Mutating a nanobody against a family 20 glycosylhydrolase

The target is a family 20 glycosylhydrolase from Faecalibaculum rodentium: MDKLFAAISLFVASLLFPQTPIRTQHRSVLLDCGRKYYTRDWILDLLEEMEDCHANELVLHFSDDMGLRLESKTYPWLAGSDNAWSLDPSVPDPDPGKVLTQEDILVIGRAASDRGIELIPSFDSPGHMRYILERYREQTGQDIAMSFAPSCLDITNARGVRFVRSLMEEYGRLFGPDRQPAV

The starting nanobody, numbered sequentially along its chain, is: EVQLVESGGGLVQPGGSLRLSCAASGRSVSTNLTGWYRQAPGKGRELVAGIFPKGGPTGYADSVKGRFTISRDNAKNTLYLQMNSLRPEDTAVYYCAFADPDGFSLLESDFAYWGQGTLVTVSS

Computed backbone of the complex, before any changes:
Amino acid sequence: MDKLFAAISLFVASLLFPQTPIRTQHRSVLLDCGRKYYTRDWILDLLEEMEDCHANELVLHFSDDMGLRLESKTYPWLAGSDNAWSLDPSVPDPDPGKVLTQEDILVIGRAASDRGIELIPSFDSPGHMRYILERYREQTGQDIAMSFAPSCLDITNARGVRFVRSLMEEYGRLFGPDRQPAV
Amino acid sequence: EVQLVESGGGLVQPGGSLRLSCAASGRSVSTNLTGWYRQAPGKGRELVAGIFPKGGPTGYADSVKGRFTISRDNAKNTLYLQMNSLRPEDTAVYYCAFADPDGFSLLESDFAYWGQGTLVTVSS
Repeated sequence: MDKLFAAISLFVASLLFPQTPIRTQHRSVLLDCGRKYYTRDWILDLLEEMEDCHANELVLHFSDDMGLRLESKTYPWLAGSDNAWSLDPSVPDPDPGKVLTQEDILVIGRAASDRGIELIPSFDSPGHMRYILERYREQTGQDIAMSFAPSCLDITNARGVRFVRSLMEEYGRLFGPDRQPAV
Repeated sequence: EVQLVESGGGLVQPGGSLRLSCAASGRSVSTNLTGWYRQAPGKGRELVAGIFPKGGPTGYADSVKGRFTISRDNAKNTLYLQMNSLRPEDTAVYYCAFADPDGFSLLESDFAYWGQGTLVTVSS
């Protein structure tokens, strides 16, 4: 239960109001990976606790203003930097540069599938992207954020839109139609 | 003019090793995103490995990770691919590639300069 308590954010309120006689109940756990690095083994333990409590969906929220915690093979430079600066800049990232690898996701996905748990990736776009936008600027020397909203992608910037679309396409291939990492 | 000349391909048995070299002129390996691609007969060209400039990271295709190592020698302006534990499915023409100066990804579309390729054959 300790990992479930740490992972719990908002439950889906629909669990309290039945909608159909044969519907599958969605009992979701959200893990905020963008803010903190959770190891593969920690998440595997979470999956065991989720099965014991009959939770059937694990949402992995990989990105927000504070970080990105999933490896990109297209953009390897997205790993690393301080992840705590946007919400509480006095609290440094305890695990700078650490991400779940795409291989870690394959292992987690198999364990989730074996337990009847759907693995759902979650990413913020076009808002709450300060970490990703800063990494882009450091790597390329180009600023793709809105000038008056530095945590938001400038959706009129064709290069920035192409970058974000390409990144989401990479992750979409990883998670595929069965919510399993692609092989 | 940018010129990329690959060498080191050949015939090798499964489990063997080869080291590919790419001698570059007109552009620096130290300040450019560079990489290796390969194309097996009848298949599309695919990323093998890339290396980012300025102490930036490397990236590898899953099929070669742990077996292949990309590196560069800035003084010789040369890119390398060390290939270990070779398998028959590694048989392909291997291309050295440099990205455009503003290229920042390991997508093939960011790579504008290509060598002629060197054939690697892994066979018993």

All structures and changes in binding described here are computed, and none has been measured.

The first round changes the nanobody's phenylalanine 104 to methionine and leucine 107 to phenylalanine, both in CDR3. Phe104 lies against the target's Tyr75, Trp77, Tyr136, Thr140 and Phe163, with a backbone hydrogen bond to Trp77, while Leu107 rests on Thr74. The pair ranks far worse than the starting design and yields no reliable binding pose. Losing a ring among so many aromatic neighbors may be costly, but either mutation could be responsible.

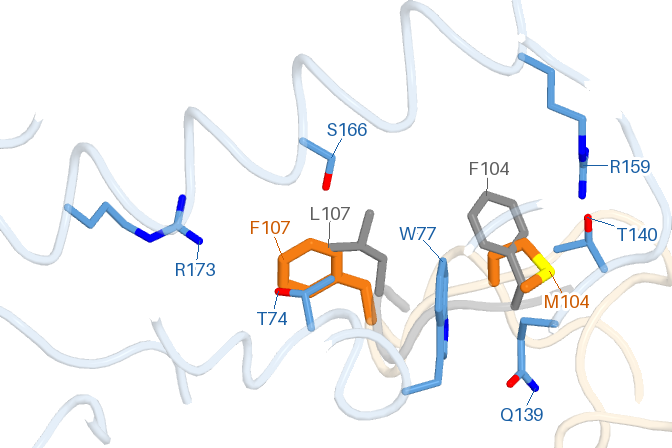
Phenylalanine 104 to methionine and leucine 107 to phenylalanine, with old side chains in gray, new ones in orange and target residues, including Thr74, Trp77 and Thr140, in blue. The close-ups each come from a single predicted structure, whose polar contacts are dashed; the text goes by what most predictions agree on, which may be fewer bonds.

Round two changes glycine 59 to serine in CDR2, where the glycine only grazes the target's Pro76. This is predicted to boost binding, and Ser59 joins the baseline, the best design so far. The serine packs against Pro76 and hydrogen bonds to the backbone of the target's Lys73, while the nanobody's Tyr60 gains a backbone hydrogen bond to the same lysine. A small hydroxyl side chain seems well suited to fastening this exposed loop.

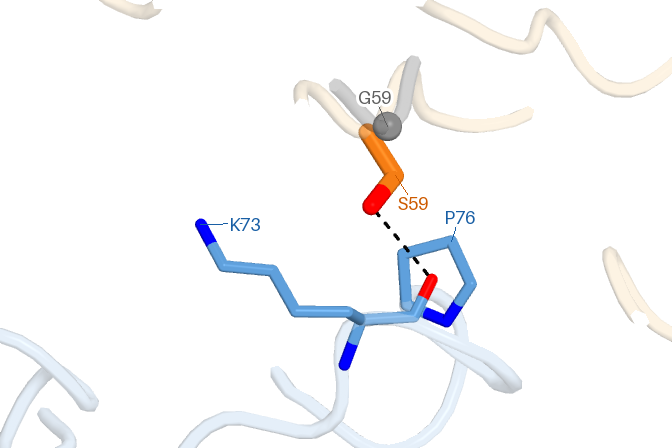
Glycine 59 to serine, with the target's Lys73 and Pro76.

Next comes serine 59 to tryptophan, at the residue now contacting Lys73 and Pro76. The variant is predicted to bind more weakly. Trp59 touches the target's Pro76 and Val183, but the pose shifts. Although the nanobody's Pro53 gains a backbone hydrogen bond to Gln139, its residues 59 and 60 lose their hydrogen bonds to Lys73, and its Asp62 loses a salt bridge there. The bulky ring probably displaces this edge of the interface.

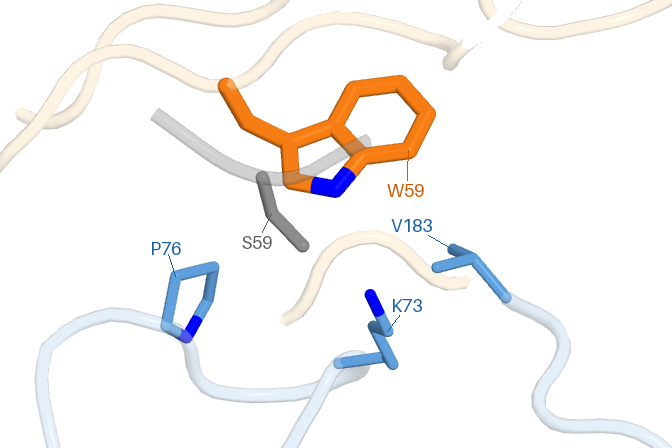
Serine 59 to tryptophan, with the target's Lys73, Pro76 and Val183.

Round four combines serine 59 to glutamine with leucine 107 to phenylalanine, replacing side chains that meet the target's Lys73, Thr74 and Pro76. Together they are predicted to be highly damaging, and the complex cannot be modelled with confidence. Glutamine may be too long to reproduce the serine's bond, although Phe107 is an equally possible cause.

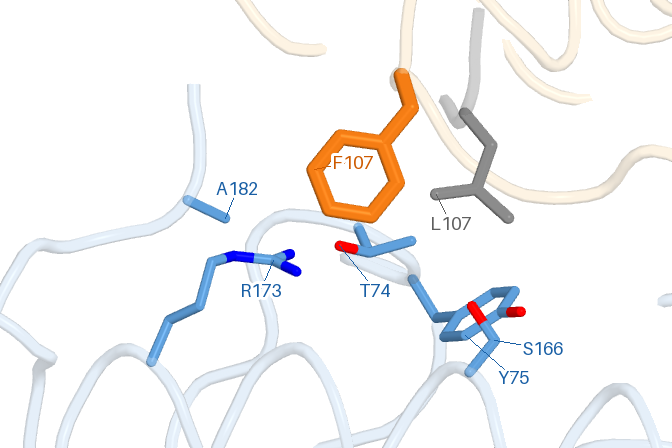
Leucine 107 to phenylalanine, with target residues including Thr74 and Tyr75.

In CDR1, round five changes asparagine 32 to serine and threonine 34 to alanine. Neither original residue has a lasting contact with the target. The design ranks better, and both mutations enter the baseline. The smaller replacements make no lasting contact either, so the interface does not explain the gain.

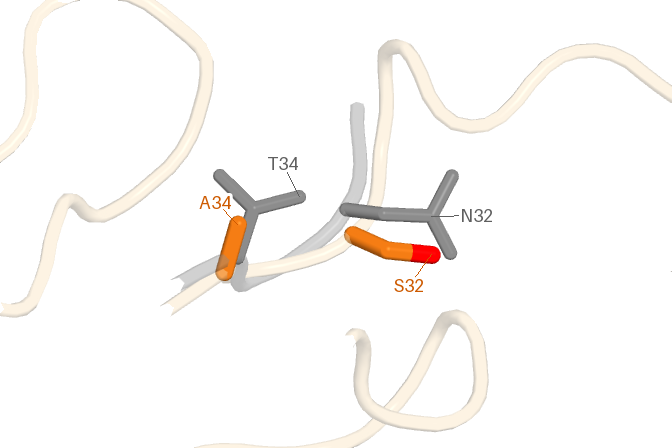
Asparagine 32 to serine and threonine 34 to alanine, with no target residue near enough to draw.

Round six pairs serine 59 to tryptophan with phenylalanine 104 to valine. The serine bonds to the target's Lys73, and the phenylalanine now lies against Tyr75, Tyr136 and Thr140. A severe destabilization of the complex is predicted, with no dependable pose. Trp59 alone still allowed one, which suggests that the valine adds harm.

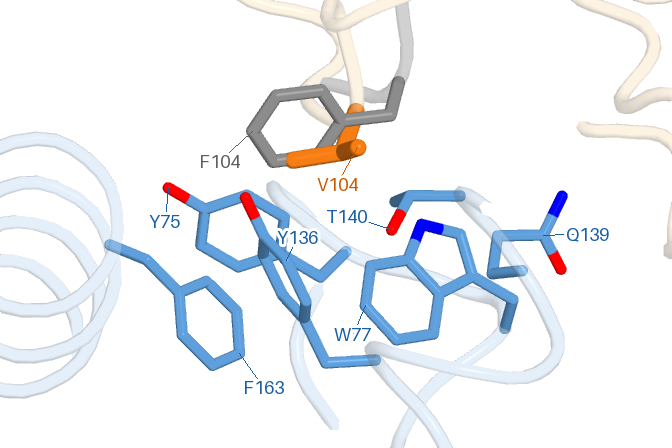
Phenylalanine 104 to valine, with target residues including Tyr75, Trp77 and Tyr136.

Serine 59 to leucine and leucine 107 to isoleucine follow, again at the residues touching the target's Lys73, Pro76 and Thr74. Predicted binding diminishes sharply, and the nanobody's placement becomes uncertain. Leucine has no hydroxyl to offer Lys73, and isoleucine branches closer to the backbone than the residue it replaces, but these possible effects cannot be separated.

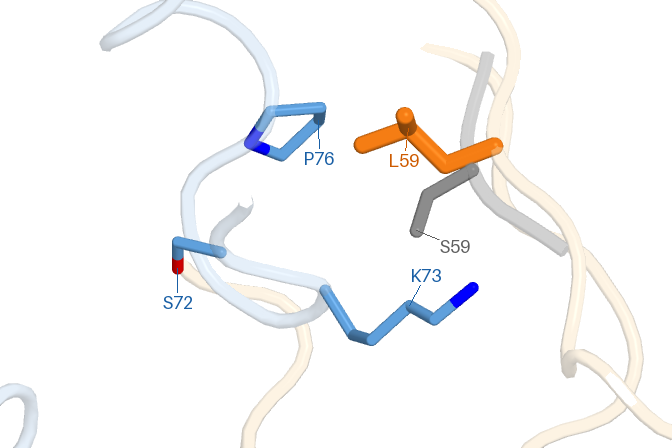
Serine 59 to leucine, laid onto the earlier design's pose, with the target's Ser72, Lys73 and Pro76.

Round eight makes phenylalanine 104 to valine alone, at the ring seated against the target's Tyr75, Tyr136 and Thr140. It ranks far below the baseline. Val104 keeps the backbone hydrogen bond to Trp77 and still touches Thr140, but reaches neither tyrosine. The backbone bond therefore appears insufficient without a side chain that extends to the aromatic wall.

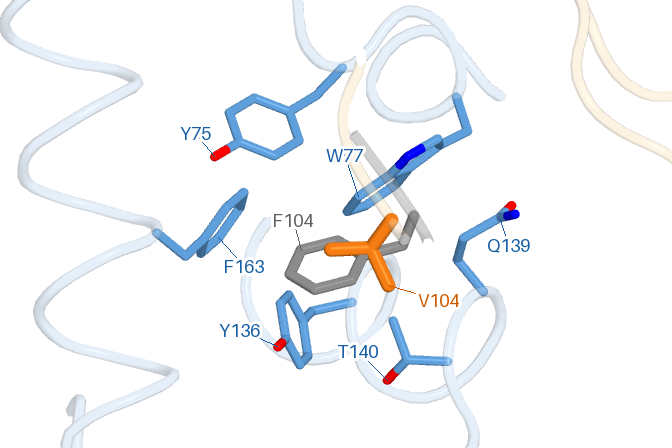
Phenylalanine 104 to valine, with target residues including Tyr75, Tyr136 and Thr140.

Round nine changes proline 53 to phenylalanine and proline 57 to tyrosine in CDR2. Pro53 has no persistent target contact, whereas Pro57 sits on the target's Pro76 and Trp77. The combination is predicted to stabilize the complex and becomes the baseline. Tyr57 retains that packing, extends it to Gly80 and hydrogen bonds to Arg135, while Phe53 stays out of steady contact. The nanobody's Lys54 also gains hydrogen bonds with Glu138 and Gln139, and Ser59 now packs against Lys73. Tyrosine's ring and polar tip offer a plausible explanation, though removing either proline could also help the loop settle.

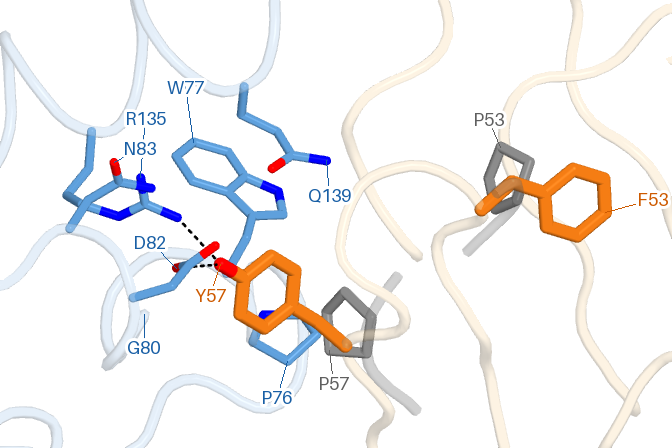
Proline 57 to tyrosine and proline 53 to phenylalanine, with target residues including Pro76, Trp77, Gly80 and Arg135.

The tenth round changes phenylalanine 104 to histidine, where the ring currently meets the target's Tyr75, Tyr136, Thr140 and Phe163. The mutation is predicted to be tolerated, ranking about level, and the baseline keeps Phe104. His104 preserves the bond to Trp77 and the packing on Tyr136 and Thr140, but loses Tyr75 and Phe163; meanwhile, the nanobody's Tyr57 gains contact with Gln139. Set beside valine, this suggests that a flat ring serves here even when smaller and more polar.

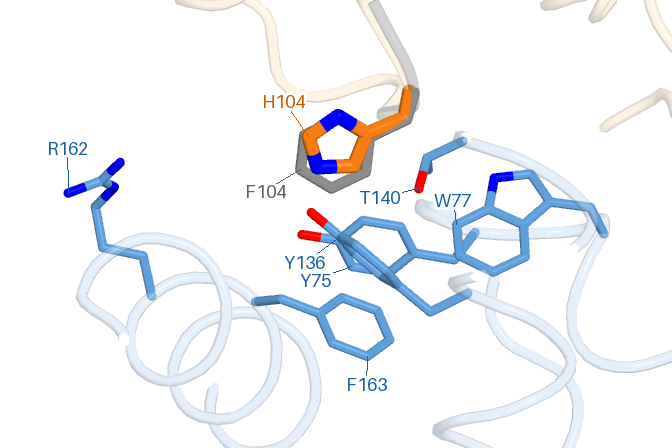
Phenylalanine 104 to histidine, with target residues including Trp77, Tyr136, Thr140 and Phe163.

Round eleven introduces lysine 54 to arginine and serine 59 to aspartate. Lys54 bonds to the backbone of the target's Glu138 and, through its own backbone, to Gln139; Ser59 holds Lys73 and Pro76. Much weaker binding is predicted, and no convincing pose emerges. Aspartate would be a poor partner if the serine donates its hydrogen to a backbone carbonyl, but the bulkier arginine may also contribute.

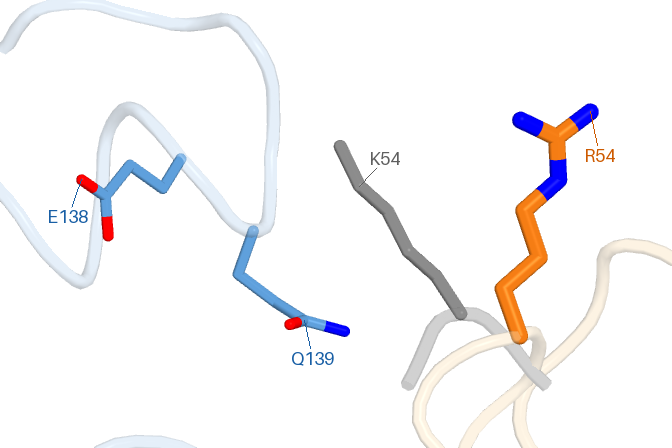
Lysine 54 to arginine, laid onto the earlier design's pose, with the target's Glu138 and Gln139.

In round twelve, serine 59 to glutamine accompanies serine 105 to tyrosine. The first serine contacts the target's Lys73 and Pro76, and the second, in CDR3, touches Tyr75. This variant ranks much worse, without a trustworthy model of the complex. Both replacements are larger, so crowding against the target loop is possible at either site.

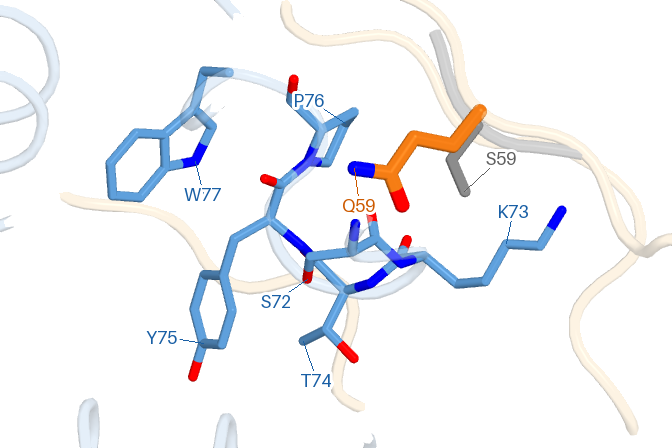
Serine 59 to glutamine, laid onto the earlier design's pose, with the target's Ser72 through Trp77.

Round thirteen changes threonine 58 to serine and serine 105 to threonine. Thr58 only brushes the target's Pro76, and Ser105 lies against Tyr75. The two are predicted to diminish binding greatly. Both new residues keep those contacts, yet the nanobody's Phe104 loses its hydrogen bond to Trp77 and its packing on Thr140. The added methyl at 105 may unseat its neighbor, although an effect of Ser58 cannot be excluded.

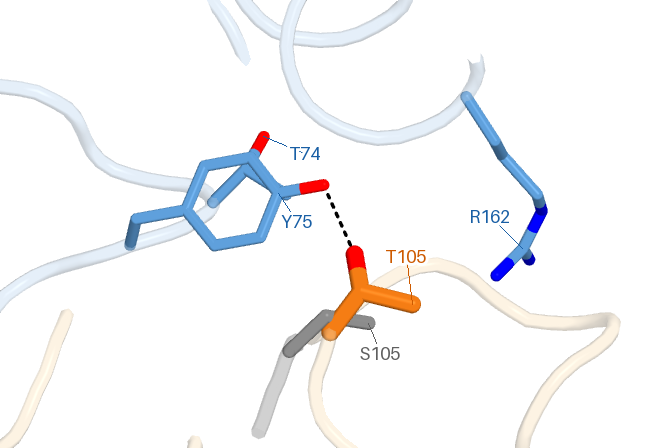
Serine 105 to threonine, with the target's Thr74, Tyr75 and Arg162.

Tyrosine 57 to isoleucine, in round fourteen, replaces the side chain that covers the target's Pro76, Trp77 and Gly80 and bonds to Arg135. The complex is predicted to be destabilized. Ile57 keeps only Pro76 and Trp77, while the nanobody's Lys54 loses its bond to Gln139 and Ser59 its packing on Lys73. Since Phe53 is still present, the tyrosine itself appears valuable, probably for its reach and hydroxyl.

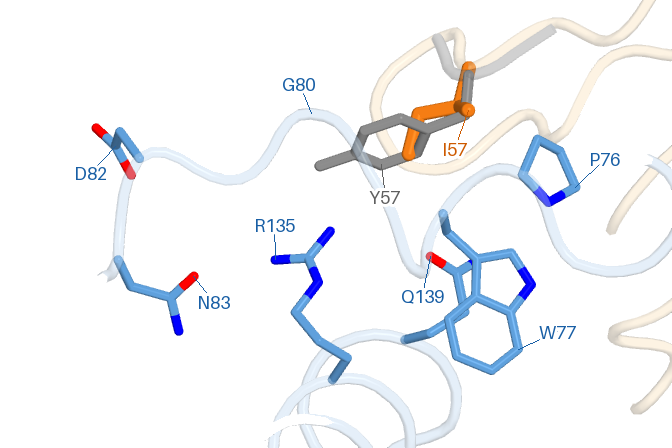
Tyrosine 57 to isoleucine, with target residues including Pro76, Trp77, Gly80 and Arg135.

Round fifteen combines serine 105 to phenylalanine with leucine 106 to histidine. Ser105 touches the target's Tyr75, while Leu106 packs on Thr74 and Pro76 and shares a backbone-to-backbone hydrogen bond with Thr74. The predicted damage is severe, leaving the binding mode unresolved. Added bulk at 105 or added polarity at 106 could disturb this close fit.

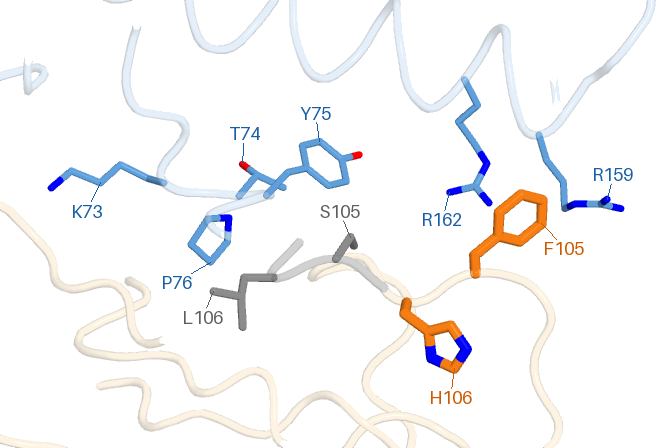
Serine 105 to phenylalanine and leucine 106 to histidine, laid onto the earlier design's pose, with target residues including Thr74, Tyr75 and Pro76.

The best design overall is the baseline from round nine, carrying Ser32, Ala34, Phe53, Tyr57 and Ser59. It ranks far better than the start and has a confidently predicted interface. Its sequence is: EVQLVESGGGLVQPGGSLRLSCAASGRSVSTSLAGWYRQAPGKGRELVAGIFFKGGYTSYADSVKGRFTISRDNAKNTLYLQMNSLRPEDTAVYYCAFADPDGFSLLESDFAYWGQGTLVTVSS

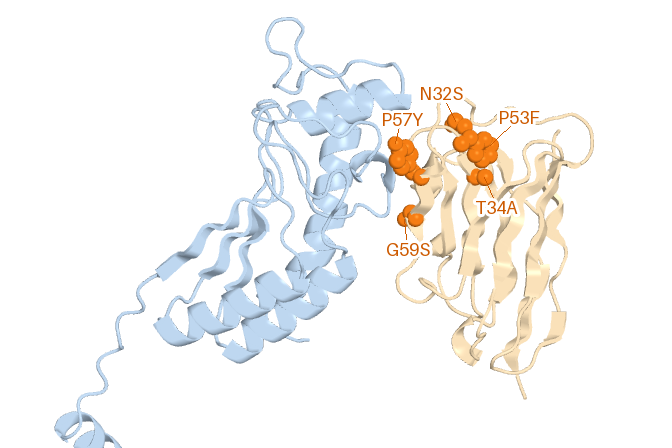
The whole final complex, with the target in pale blue, the nanobody in pale orange and side chains that differ from the start as orange spheres.

Against this target, the predictions favor a binder that grips the stretch from Lys73 to Trp77 with both CDR2 and CDR3 and reaches the helix bearing Arg135 to Thr140. On the nanobody, they favor a ring at 104, phenylalanine or histidine, a tyrosine at 57 that reaches the target's Arg135, and a small hydrogen-bonding serine at 59. Supporting contacts, never tested singly, come from the nanobody's Phe52 on Pro76 and Trp77, Lys54 at Glu138 and Gln139, and the framework salt bridges of Asp62 with Lys73 and Lys65 with Glu71. The predictions argue against valine at 104, isoleucine at 57 and tryptophan at 59. They also favor keeping the nanobody's Ser105, Leu106 and Leu107, since every variant altering them ranks far worse, although each carries a second mutation.